Student: How does a nanobody grip a site that mixes exposed hydrophobic side chains, a polar helix and a glycine-rich tail offering little but backbone? That is the problem posed by this MoaD/ThiS family protein from the TACK group.

The target sequence is: MPKVNVNYFANLRELMGVREEKYKVKEGTTLADLLLTHIPNKHPKVSERWKIQVFEIEGGEIKYERDGTPSLKYLVLINGISYTSIREGKKRPGLRYKLKDGDDISILPPVGGG

The starting nanobody is: EVQLVESGGGLVQPGGSLRLSCAASGFTSTASLDIWVRQAPGKGLEWVSEISDDGSYIKYPDSVKGRFTISRDNAKNTLYLQMNSLRPEDTAVYYCAKIVISSGGRASEYRGQGTLVTVSS

A model of the two together, with the target as the first chain:
């Protein structure tokens, strides 16, 4: 089972109450699964605030892209590199990136360039 | 070489005001998030405020909202924290931090050495 480390930055450290924490997940678990399910399930008391802060919200619900993945407000880095820049061959998996043992995931508020 | 240097700390009475500055040099980034954090004696780091480089995103915790104002002067590469209505519980070392995203998506975090703010009668 892959073990991943999640680092929280800025206001998320206050929301989550920790700077970092580890997750053991099934083989095949995606970055989307981590953000939508594993993190909020480990922090049930703040799960709604987590979703409102991290994801784009439309009509009171998480906004989803055409490919079925959620739209993010926050930035997510995989091993120091934005998830949007990661390649698997010719494709960029985006939030469908499959988590690997030893992955270091960083979650942070929007930077500029809006 | 990149640097962040805080200044403006000092001793102030409850109800007083201070303005902290964080001078940034050596950065060539196109996108960043600037952050103030503080550490009270014997405690961990506490998030105080954050602002994006274009000013379009600003956030405060409830503990300082309405009393503290974060701002930037991009011409001077300087981050500010205006602190009003100071309370003894605001006593801490204040650090500025900067998260920079390069055009290749790589992120780096930098933190200054801190400036001490003491709020006491």
């Amino acid at each position: 089972m892959p073990k991943v480390n999640v680092n929280y930055f800025a206001n998320l450290r206050e929301l989550m109450g920790v700077r970092e924490e580890k997750y053991k997940v099934k083989e095949g678990t995606t970055l989307a699964d981590l953000l939508l399910t594993h993190i909020p399930n480990k922090h049930p008391k703040v799960s709604e605030r987590w979703k409102i802060q991290v994801f784009e919200i439309e009509g009171g619900e998480i906004k989803y892209e055409r490919d079925g993945t959620p739209s993010l407000k926050y930035l997510v880095l995989i091993n120091g590199i934005s998830y949007t820049s990661i390649r698997e061959g010719k494709k960029r998996p985006g939030l469908r990136y499959k988590l690997k043992d030893g992955d270091d995931i960083s979650i942070l508020p929007p930077v500029g360039g809006g | 070489e990149v640097q962040l240097v805080e200044s403006g700390g000092g001793l102030v009475q409850p109800g007083g005001s201070l303005r902290l500055s964080c001078a940034a040099s050596g950065f060539t980034s196109t996108a960043s998030l600037d952050i103030w954090v503080r550490q009270a004696p014997g405690k961990g780091l506490e998030w105080v405020s954050e602002i994006s480089d274009d000013g379009s995103y600003i956030k405060y915790p409830d503990s300082v909202k309405g009393r503290f104002t974060i701002s930037r002067d991009n011409a001077k590469n300087t981050l500010y924290l205006q602190m009003n209505s100071l309370r003894p519980e605001d006593t801490a070392v204040y650090y500025c931090a900067k998260i920079v995203i390069s055009s290749g998506g790589r992120a780096s975090e930098y933190r200054g050495q801190g400036t001490l703010v003491t709020v006491s009668s």

Tutor: We can compare a series of mutants, numbering each chain sequentially rather than by an antibody scheme. All structures and binding outcomes here are computed, and none is a laboratory measurement.

Student: Take I35Y with E50M. The binder's I35 grazes target A10, while its E50, in CDR2, hydrogen-bonds to the side chain and backbone of target N11 and rests on P109. If built, would this mutant beat the start?

Tutor: Probably not; it is predicted to fall far short. No reliable pose emerges. Lost hydrogen bonds or crowding by tyrosine could each be responsible.

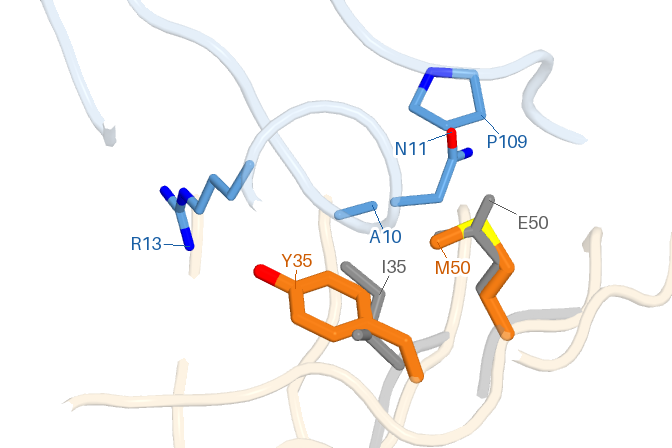
E50M and I35Y are laid onto the earlier pose, with old side chains gray, new ones orange, and target A10, N11, R13 and P109 blue. The close-ups each come from a single predicted structure, whose polar contacts are dashed; the text goes by what most predictions agree on, which may be fewer bonds.

Student: How would you characterise T30G, at a CDR1 position with no steady target contact?

Tutor: Predicted binding is about unchanged. Glycine brushes target G114, and binder D53 gains a hydrogen bond to the target's G113 backbone. The threonine seems dispensable, but the start remains the best design so far.

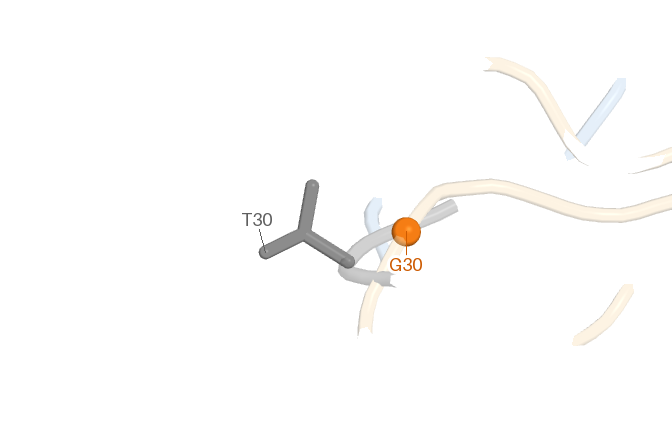
T30G is shown with no target residue near enough to draw.

Student: Is binding better or worse after E50D, which shortens the side chain bonded to target N11?

Tutor: Worse, according to the prediction, and the pose is uncertain. The charge is preserved, so reach probably matters.

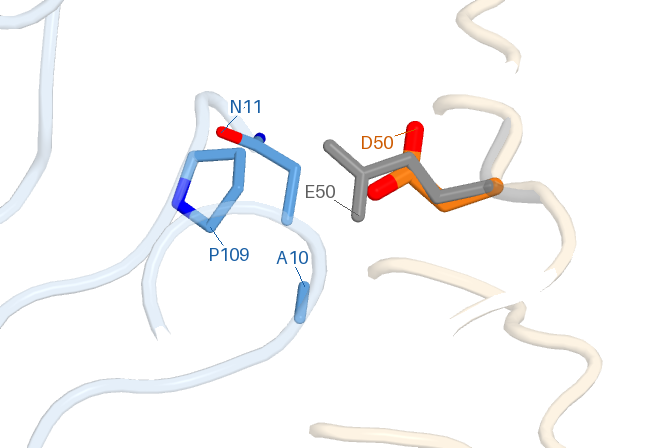
E50D is laid onto the earlier pose beside target A10, N11 and P109.

Student: In CDR1, L33 lies against target P109. Would L33D beat the start?

Tutor: Probably not; it is expected to be far weaker, with no dependable pose. Burying a carboxylate against proline would likely strip away its water without supplying a polar partner.

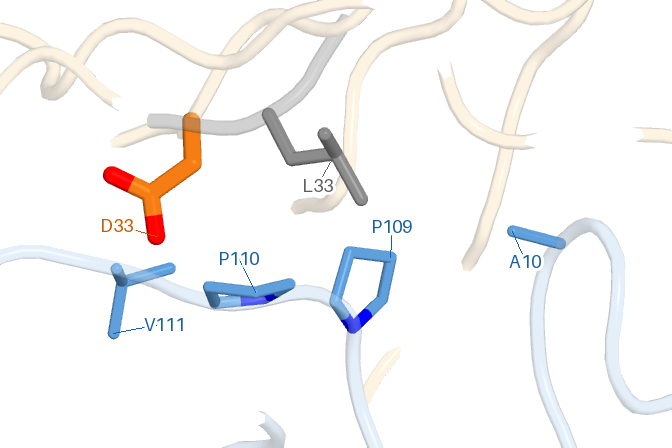
L33D is shown with target A10, P109, P110 and V111.

Student: What is the outcome of E50N, which offers target N11 an amide in place of the acid?

Tutor: Severely impaired binding is predicted, without a settled pose. Shorter and neutral, asparagine probably cannot reproduce glutamate's hydrogen bonds.

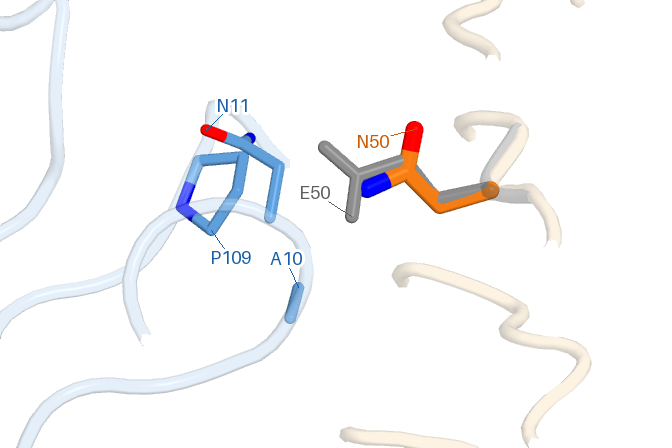
E50N is laid onto the earlier pose near target A10, N11 and P109.

Student: A107, in CDR3, just reaches target L77 and G80. Better or worse after A107Y?

Tutor: Far worse, by prediction. There is no trustworthy pose to inspect, but the long, rigid tyrosine may not fit the space.

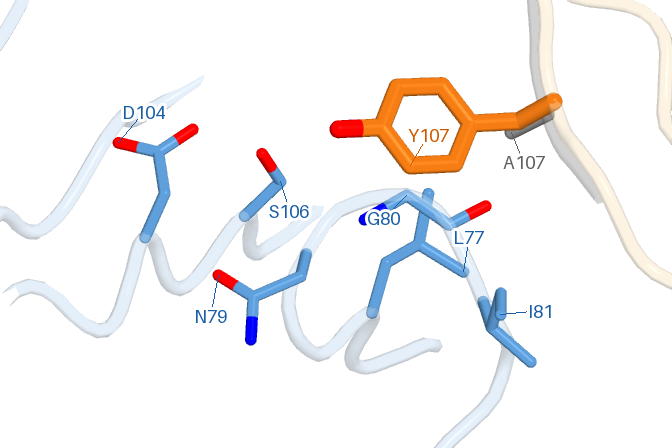
A107Y is laid onto the earlier pose among target L77, G80, I81 and S106.

Student: I99, also in CDR3, sits against target F9 and L108. Would I99E outdo the start?

Tutor: Probably not; its computed binding falls far short. The pose is unresolved, though a charge plausibly suits this hydrophobic patch poorly.

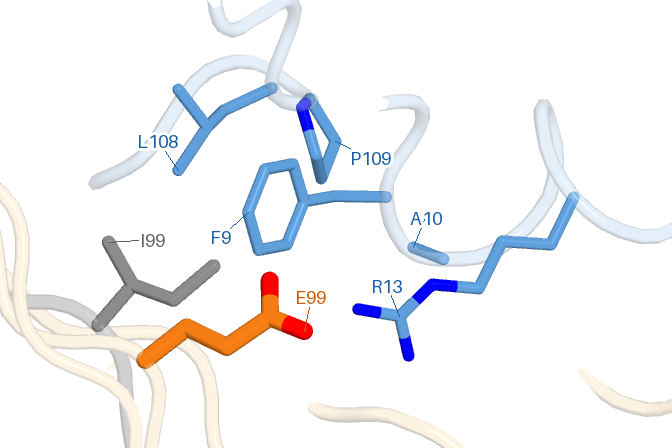
I99E is shown with target F9, A10, R13 and L108.

Student: Characterise S32N with E50Y. Binder S32 makes a backbone-to-backbone hydrogen bond with target G112, and E50 bonds to target N11.

Tutor: Impaired binding is expected, with no clear pose. Losing glutamate's bonds may contribute, but the two substitutions cannot be separated.

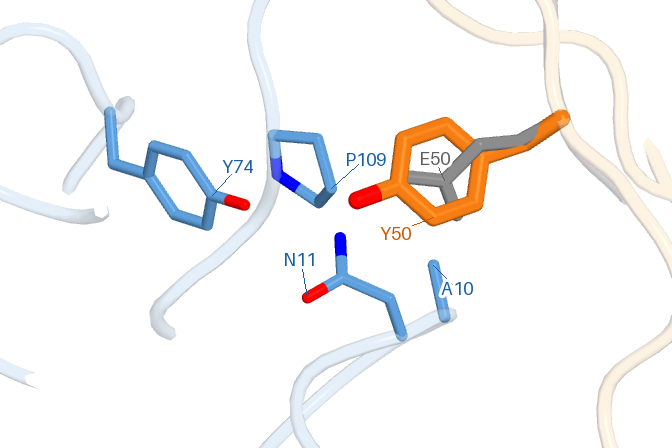
E50Y is laid onto the earlier pose beside target A10, N11, Y74 and P109.

Student: Does S32Y alone, at that backbone contact with target G112, make things better or worse?

Tutor: Much worse, the prediction says, and no pose is convincing. A residue that bonds through its backbone may still lack room for a large ring.

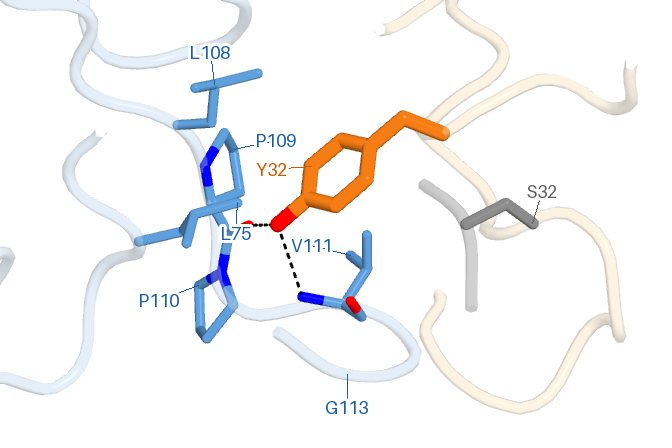
S32Y is shown with target L75, L108, P109 and V111.

Student: Suppose E50D is paired with I101L, changing the binder's contacts with target N11 and V111 respectively. Would that beat the start?

Tutor: Probably not; it is predicted to fall short, with an uncertain pose. E50D also loses alone, so leucine's own effect is unclear.

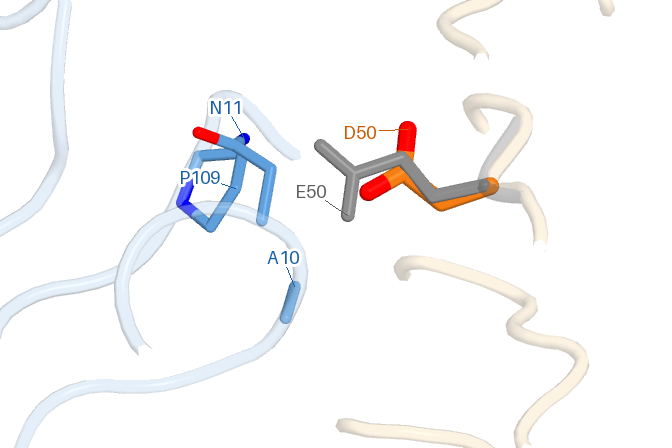
E50D is overlaid on the earlier pose with target A10, N11 and P109.

Student: What about D53Q with R106K? Binder D53 rests on target G112, and R106 skims target G80 and I81.

Tutor: Improved binding is predicted, and both carry forward in the best design so far. Binder Q53 and K106 form backbone-to-backbone hydrogen bonds with target V111 and G80 respectively, while binder A31 loosens from V111. The loops may settle more favorably, though neither substitution can take sole credit.

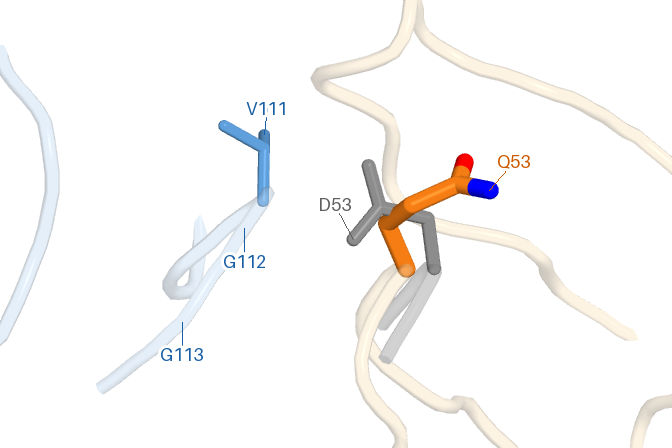
D53Q is shown with target V111, G112 and G113.

Student: Binder K59 leans on target N11. Better or worse after K59T?

Tutor: Far worse in predicted binding. Threonine scarcely reaches N11, although binder Q53 gains contact with target G113. Position 59 probably needs a larger side chain to cover N11.

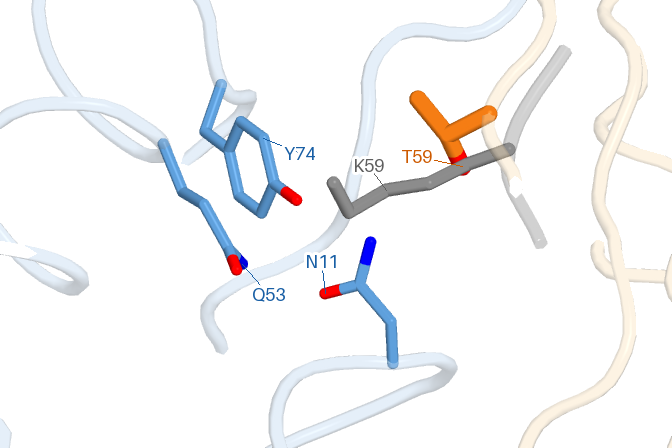
K59T is shown with target N11, Q53 and Y74.

Student: Binder A31 now only grazes target V111. Would A31R beat the best design so far?

Tutor: Probably not; they are predicted to be about even, so alanine stays. Arginine lies against target G114, but a presumably mobile chain end may offer little grip.

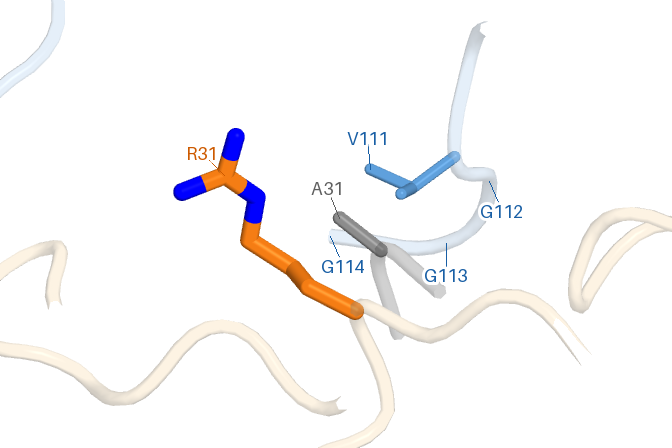
A31R is shown beside target V111 through G114.

Student: Characterise G105W. This CDR3 glycine lightly touches target L77, G80, I81 and S82.

Tutor: Modelled binding is impaired. Tryptophan does press against I81 and S82, so the contacts don't explain the loss. Perhaps the loop needs glycine's flexibility.

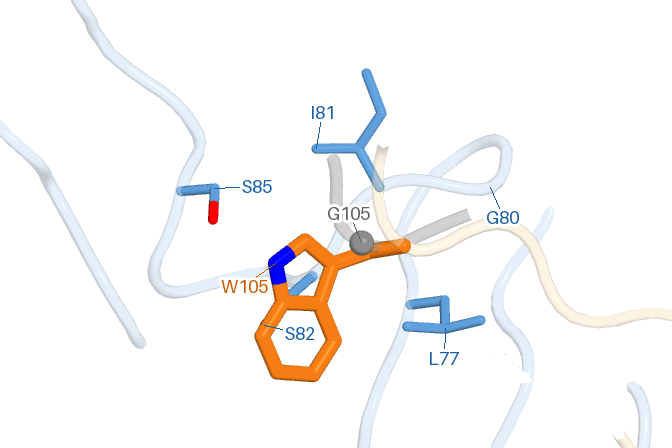
G105W is shown with target L77, G80, I81 and S82.

Student: Binder L33 now contacts both P109 and V111 on the target. Better or worse after L33I?

Tutor: Worse, as computed. Isoleucine keeps P109 but loses V111, suggesting that shape matters here as well as hydrophobicity.

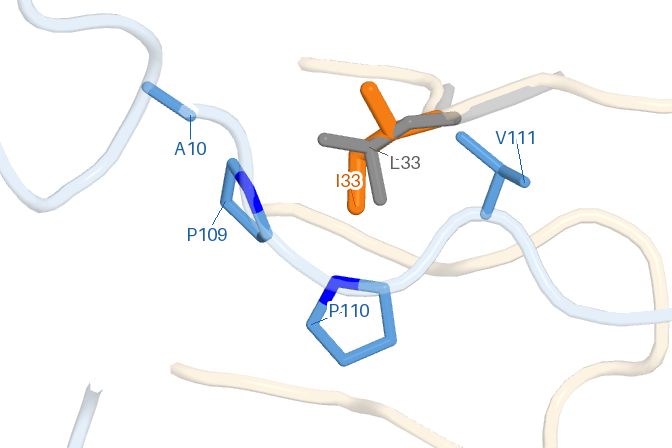
L33I is shown with target A10, P109, P110 and V111.

Student: Would A107I, replacing the alanine that brushes target L77 and G80, beat the best design so far?

Tutor: Most likely, yes; it is predicted to bind better and is kept. Isoleucine nestles against target F9, L77 and L108, apparently filling hydrophobic space that tyrosine cannot fit. Binder W47 gains a hydrogen bond from its backbone to target E14, while E50 loses contact with target P109 and K106 loses its bond to target G80.

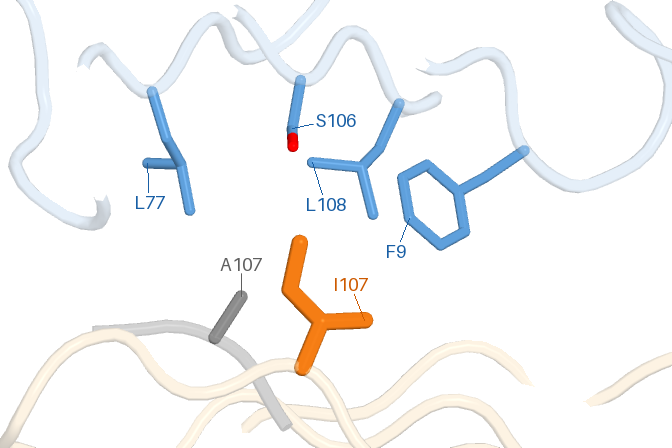
A107I is shown with target F9, L77, S106 and L108.

Student: Binder K59 now rests against the target's N11 and Q53. How would you characterise K59F?

Tutor: Predicted binding improves, so it is kept too. Phenylalanine stays against N11. In the framework, E46 gains contact with target E14, and W47 with A10 and E14, while binder I99 loses target F9. The ring may supply the coverage threonine lacks and seat the framework closer to the helix.

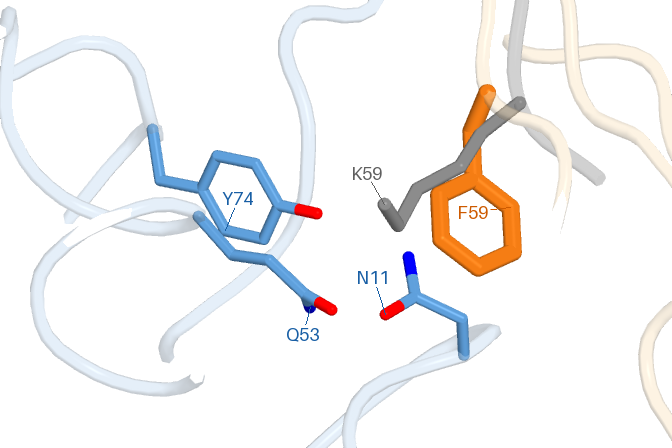
K59F is shown with target N11, Q53 and Y74.

Student: Which design ranks highest overall?

Tutor: The one carrying D53Q, K59F, R106K and A107I. It is predicted to bind far better than the start, with a confidently modelled interface.

Its sequence is: EVQLVESGGGLVQPGGSLRLSCAASGFTSTASLDIWVRQAPGKGLEWVSEISQDGSYIFYPDSVKGRFTISRDNAKNTLYLQMNSLRPEDTAVYYCAKIVISSGGKISEYRGQGTLVTVSS

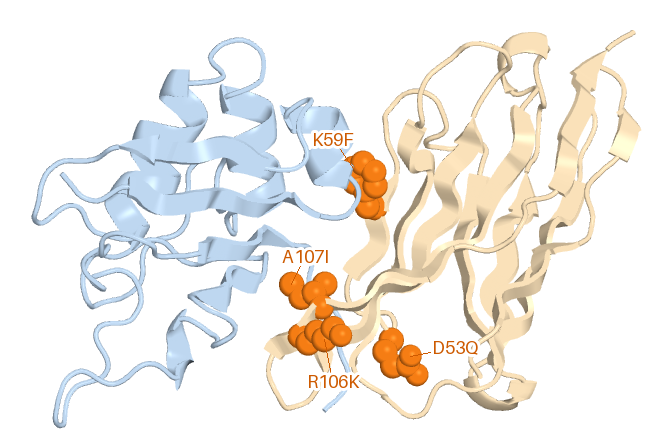
The whole final complex shows the target in pale blue, the binder in pale orange, and side chains that differ from the start as orange spheres.

Student: So what does this target want from a binder?

Tutor: At the target's helix, the predictions favor glutamate at binder position 50 for hydrogen bonds to N11, with a large side chain such as phenylalanine at 59. Binder W47 and Y57 also engage N11, and E109 forms a salt bridge with target R13, though no mutant tests those three.

For the target's hydrophobic surface, they favor fitted aliphatic side chains: binder L33 on P109 and V111, I99 on A10, I101 on L108 and V111, and I107 on F9 and L77. The target's tail is held at V111 by backbone hydrogen bonds with binder S32 and Q53.

They disfavor acids at binder positions 33 and 99, isoleucine at 33, short side chains at 50 and 59, and bulky aromatics at 32, 105 and 107.